The target was a bacterial deoxyribodipyrimidine photo-lyase, possibly a single domain of it.

Target sequence: MKAAVVLFNRDLRVHDNPALASAARCEQVVPLFVLDDAILGSRFAAPNRLAFLLDSLRDLDESLGDRGARLVIRRGDPVKEAIGVAKDAGATEIHVSADYSAFARARERRLSEACEHERLELQIHPGVTVVPPGDLTP

Starting minibinder: MSEAIERVFERFLSEEERRKVLRFYNGAAIVVLGNFVVAIFREGNRAEAVLLYGDPDDPRYREFARAVERALQ

Predicted complex (target, then binder):
């Protein structure tokens, strides 16, 4: 049985999500979002950003439910939590969307190193750029 | 969500607040209680309340958090 973890960072959607589409080829997918320590420590000084996050998580979980999956929520270090969830689920792969900020690149390097150490395959997929295309269909 | 934690929701939340609770597969939840937003995490027989927004010293939050954390004991 082949299982994969999809670690959602900023790309909280199911549609046009290459990481989720690739992971869905496995028999089991564990969609994971992690409330990291930086978020928790800030206490969401801007409540509108928290409200947007909560709405996004609700929409994501509902969309995953339509596909027979269910969102798992953890707290802490996204790298450690993704590894732990993968081990608990017997997953051999972790999938993420690329994010080119300096912070995201550092996390990606840490995740790559941890996956190599734990003999997990890390697949990094292109992030979706929100550039209005020539419209063919909505 | 465990029956014990749902009973805590019934004690502390209005009907509207309880309807709005976000409940996730692994037993995690996010609760809006008045002016507080609280995340609840569950691992085995332990529950943890984490304040996402609001005054951590407010007695209403503290009583709710204590009730959550004792619910599975």

All structures and binding changes here came from a model's predictions for each variant, not from measurement.

## Candidate 1: E48F and Y53F

In the starting binder, our first reference, E48 on strand 4 formed a salt bridge with target R75, while Y53 lay against target P47 and L50. Making both phenylalanine weakened the modelled interaction sharply. No reliable pose emerged; the lost charge or the lost hydroxyl could have been responsible.

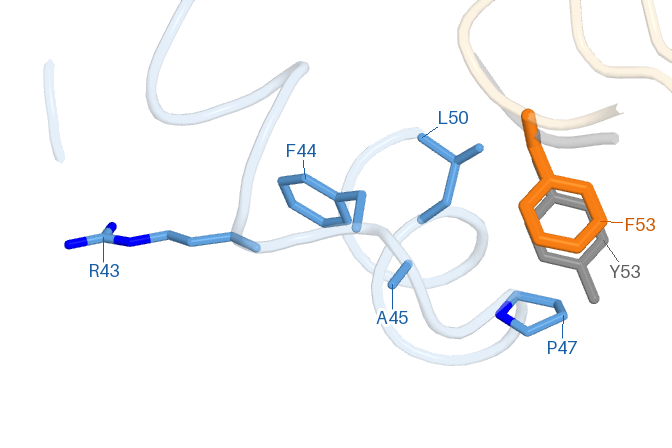
Y53F near target R43, F44, P47 and L50, with the old side chain gray, the new one orange and target residues blue. These views use one predicted model apiece and draw its polar contacts as dashes; only those that persist from model to model count as bonds in the text.

## Candidate 2: R23M and E43Q

Binder R23, on strand 1, grazed target D61; E43, on strand 3, had no consistent partner. Neutralizing both was predicted to be harmful. M23 made a backbone hydrogen bond with target R70, but binder L22 lost target L54. Neither mutation could be blamed separately.

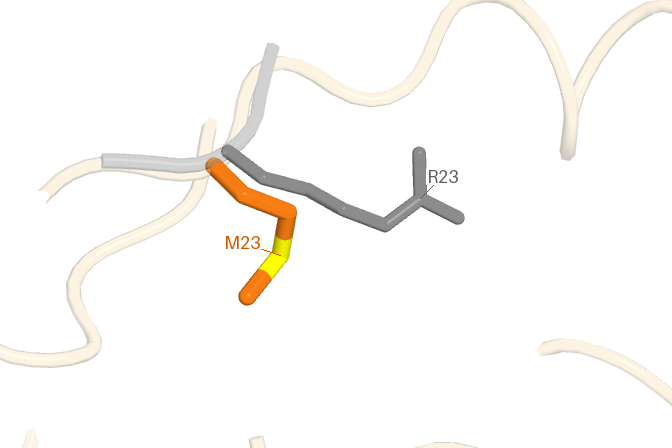
R23M, with no target residue near enough to draw.

## Candidate 3: L22F

Phenylalanine replaced binder L22, which rested on the target helix at L54 and R58. Predicted binding fell steeply, and the binder could not be placed with confidence. Perhaps this version of the interface could not accommodate the ring.

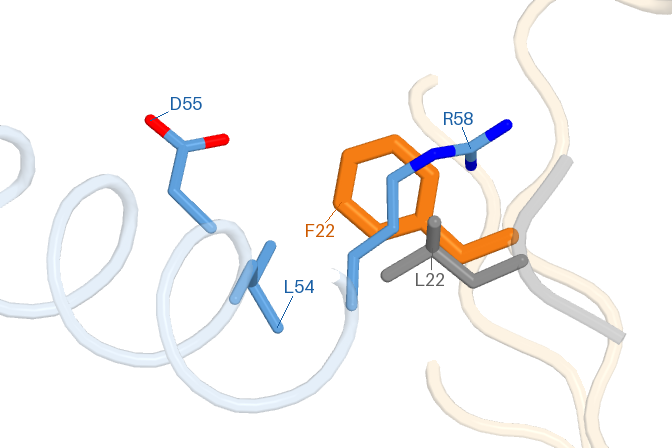
L22F beside target L54, D55 and R58.

## Candidate 4: Y25P and Y53G

Binder loop residue Y25 touched target R70 and paired backbones with target L71, while Y53 covered target P47 and L50. With proline and glycine there, the modelled interaction became far weaker and the pose uncertain. Proline restricts the backbone and glycine removes the side chain, so either could have hurt.

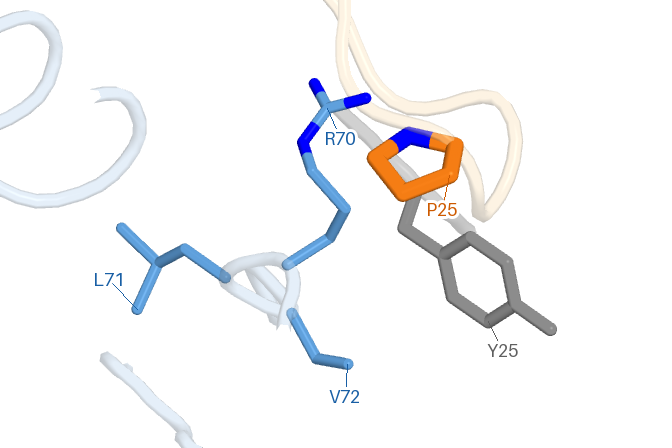
Y25P beside target R70, L71 and V72.

## Candidate 5: N26V and P56E

Both mutations fell in binder loops. N26 touched target V72 and hydrogen-bonded to the backbone of target I73; P56 brushed target R43. The pair was predicted to be very harmful. No dependable pose remained, possibly because valine's side chain cannot form hydrogen bonds.

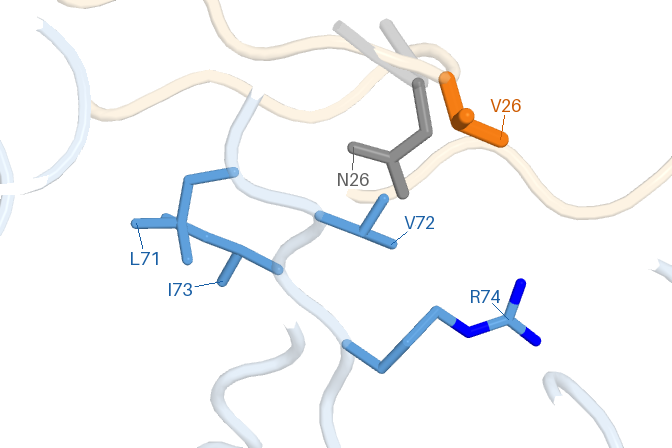
N26V near target L71, V72, I73 and R74.

## Candidate 6: Y25A

Binder Y25, the partner of target R70 and L71, was trimmed to alanine. The modelled interaction got stronger, and this became the reference. A25 kept both contacts and added target V72, suggesting that the backbone pairing mattered more than the ring and that a methyl group fitted more snugly.

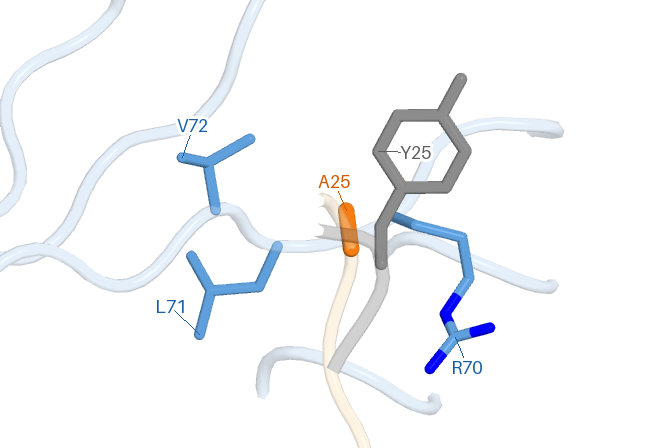
Y25A with target R70, L71 and V72.

## Candidate 7: R23M and N26I

Binder R23 now had a backbone hydrogen bond with target R70, and N26 still bonded to target I73. Making both hydrophobic was predicted to weaken binding greatly. The pose was unresolved, and either polar side chain may have been missed.

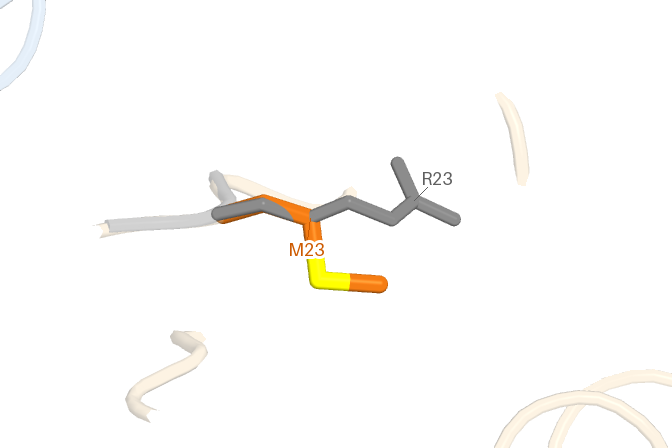
R23M, with no target residue in drawing range.

## Candidate 8: F24R and L52I

On binder strand 1, F24 sat among target L57, D61, L71 and I73; on strand 4, L52 met target L50. The two mutations left the modelled interaction much weaker, without a credible pose. Putting a charge in mostly hydrophobic surroundings was a likely cause, although L52I may have contributed.

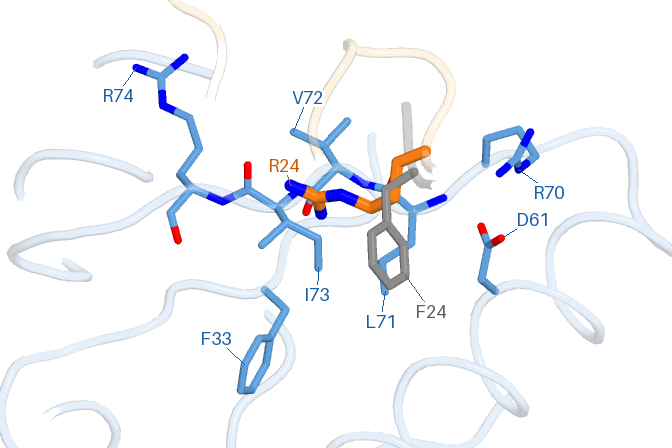
F24R laid onto the earlier design's pose, near target F33, D61, L71 and I73.

## Candidate 9: R23W and Y53I

Tryptophan replaced binder R23, partner of target R70, and isoleucine replaced Y53 over target P47 and L50. Predicted binding dropped sharply. With no trustworthy pose, the contacts offered no explanation.

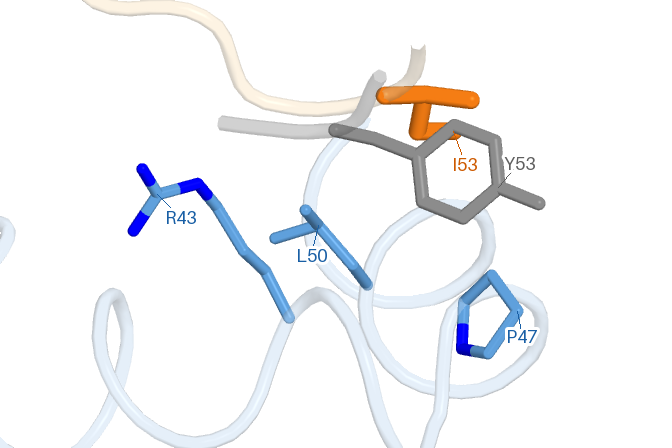
Y53I near target R43, P47 and L50.

## Candidate 10: V50Q

Binder V50, leaning on target R75 from strand 4, became glutamine. This was predicted to be harmful. Q50 only skimmed the arginine, apparently giving up packing without earning a hydrogen bond.

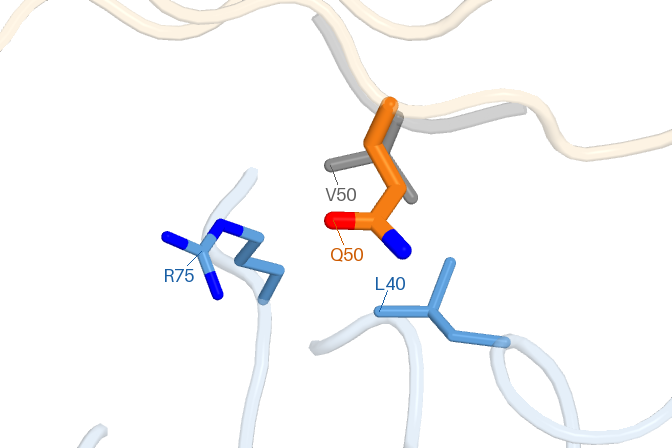
V50Q with target L40 and R75.

## Candidate 11: E48Y

Tyrosine replaced binder E48, the salt-bridge partner of target R75. The modelled interaction got weaker. Y48 still lay against the arginine, so the lost charge pairing probably explained the cost.

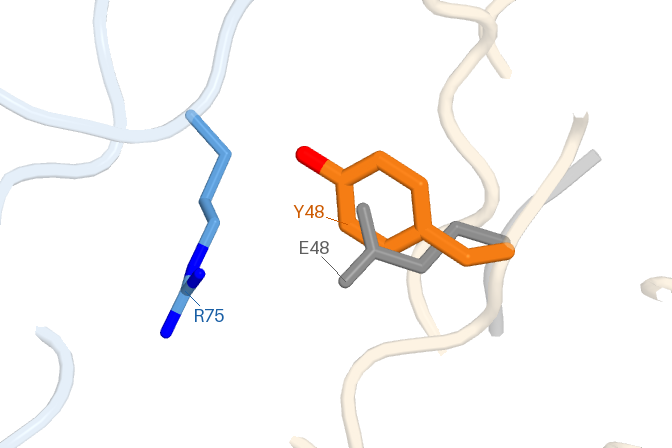
E48Y beside target R75.

## Candidate 12: L22F

Binder L22, still against target L54 and R58, again became phenylalanine, now alongside A25. The mutation was predicted to strengthen binding and joined the reference. F22 contacted target L57, R58 and D61, and binder K20 gained a backbone hydrogen bond with target R58. Meanwhile, binder F24 lost target D61, and binder Y53 lost target L50. Only Y25A distinguished this from candidate 3, so the smaller loop residue may have let the strand accommodate the ring.

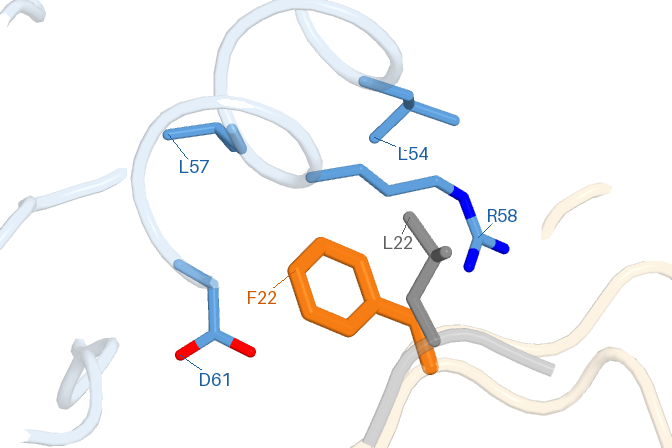
L22F among target L54, L57, R58 and D61.

## Candidate 13: R23M

Binder R23, with its backbone hydrogen bond to target R70, was now mutated alone. Methionine was predicted to be very harmful. That bond survived, but binder K20 lost target R58 and binder F22 lost target L57. Arginine may have helped indirectly, by positioning its neighbours.

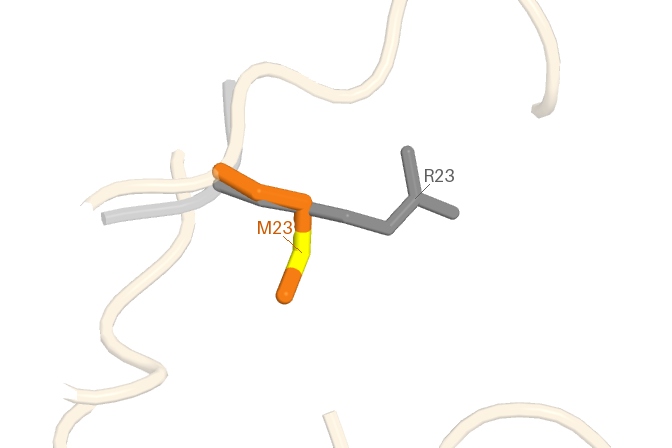
R23M, with no target residue close enough to show.

## Candidate 14: V50Q and Y53Q

Binder V50 touched target R75, and Y53 touched target P47. With glutamine at both, the modelled interaction became far weaker. No convincing pose appeared, perhaps because strand 4 had surrendered two packing side chains together.

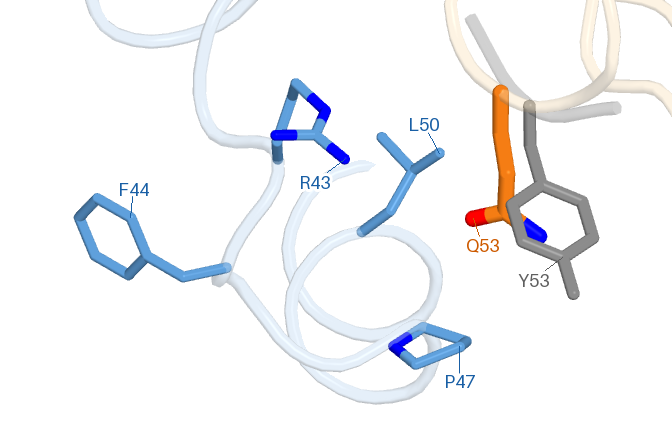
Y53Q near target R43, F44, P47 and L50.

## Candidate 15: V37L

On binder strand 3, V37 rested against target L50. Leucine there was predicted to weaken binding. It reached target L54 as well as L50, so the contacts did not explain the decline.

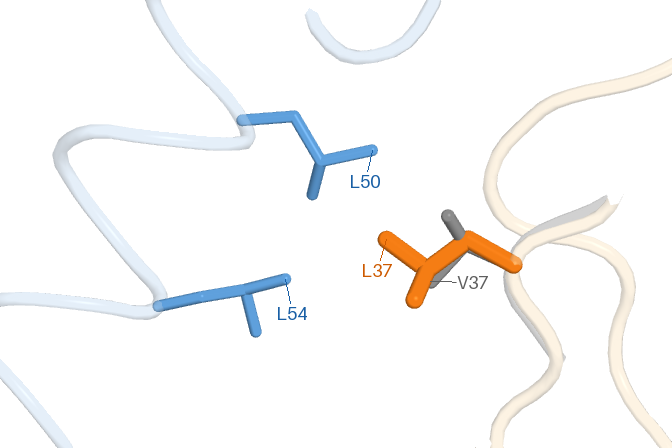
V37L with target L50 and L54.

## Candidate 16: V31P

Proline replaced binder V31, a loop residue with no lasting target contact. It was predicted to be helpful and was carried forward. P31 only brushed target L54 and R58, but binder V21 gained a backbone hydrogen bond with that arginine, and binder F22 and A25 picked up target I73 and V72, respectively. Binder F24 lost target L71, binder I30 lost target L54, and binder E48 lost its salt bridge. A stiffer loop may have reseated the interface.

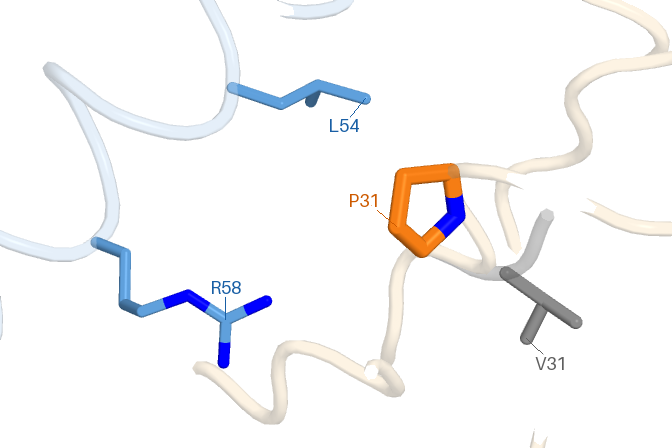
V31P near target L54 and R58, with the old binder laid onto the new pose.

## Candidate 17: F22I

Binder F22 now spanned target L57, R58, D61 and I73. Isoleucine made the modelled interaction much weaker. It reached only target L54 and R58, while binder V21, A25 and L52 lost target R58, V72 and L35, respectively. The ring's reach seemed to support this whole arrangement.

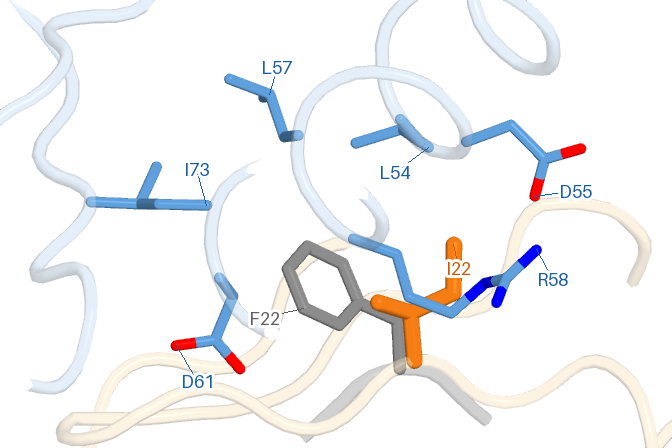
F22I among target L54, L57, R58, D61 and I73.

## Candidate 18: V50Q and L51P

On binder strand 4, V50 lay against target R75, while L51 had no regular partner. Together, the mutations were predicted to strengthen binding, and both entered the reference. Q50 hydrogen-bonded to target R75, the P51 backbone did too, and binder P31 settled onto target L54. Proline may have oriented the glutamine better than in candidate 10, but the reference had also changed, so neither mutation earned sole credit.

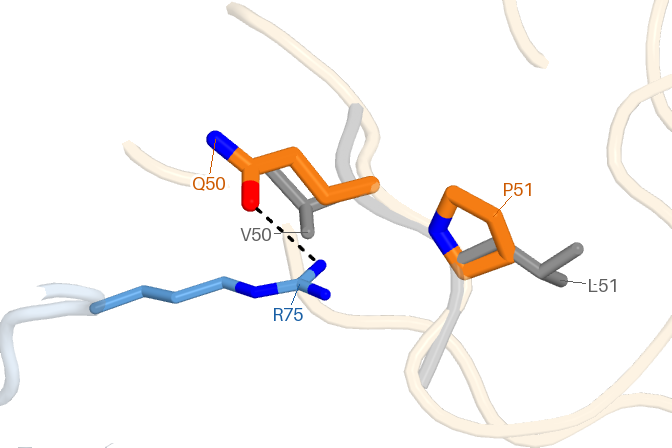
V50Q and L51P beside target R75.

## Candidate 19: L52V

Binder L52, now against target L35 and L40, was shortened to valine. The modelled interaction got weaker. V52 kept target L40, and both it and binder Y53 gained target L50, but losing the reach to target L35 probably outweighed that.

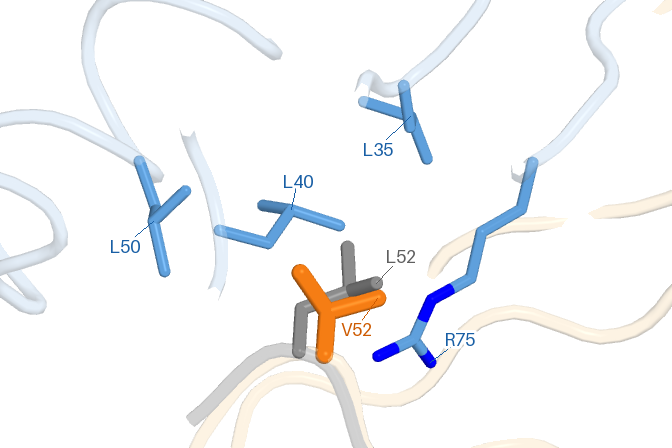
L52V near target L35, L40, L50 and R75.

## What the predictions favored

Candidate 18 was the best design, carrying L22F, Y25A, V31P, V50Q and L51P. Its interface was confidently modelled, with predicted binding far stronger than at the start.

Final sequence: MSEAIERVFERFLSEEERRKVFRFANGAAIPVLGNFVVAIFREGNRAEAQPLYGDPDDPRYREFARAVERALQ

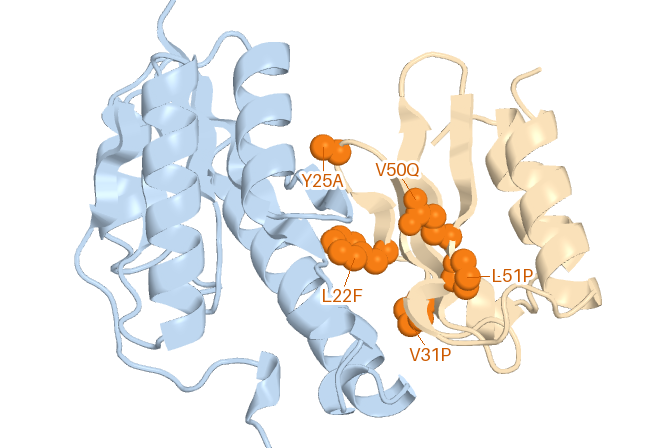
The final complex, with the target pale blue, the binder pale orange and side chains that differ from the start as orange spheres.

The predictions favored a binder strand and loop hydrogen-bonded along target R70 to I73, with arginine at binder position 23 and a small alanine at 25. With that alanine present, they preferred phenylalanine at 22, reaching from target L57, R58 and D61 to I73. Proline suited binder position 31, beside target L54.

Around target R75, they favored hydrogen bonds from binder Q50 and P51 together, alongside the packing of F41, which was never varied. Binder position 52 preferred leucine's length against target L35 and L40. Aromatic F24 and Y53 and polar N26 also looked worth keeping in the binder, though they were replaced only in double mutations.

The predictions disfavored methionine at binder position 23, isoleucine at 22, leucine at 37, valine at 52, V50Q alone, and removing E48's charge while it formed a salt bridge. Context mattered, since the same L22F mutation was predicted to be harmful before Y25A and helpful after it.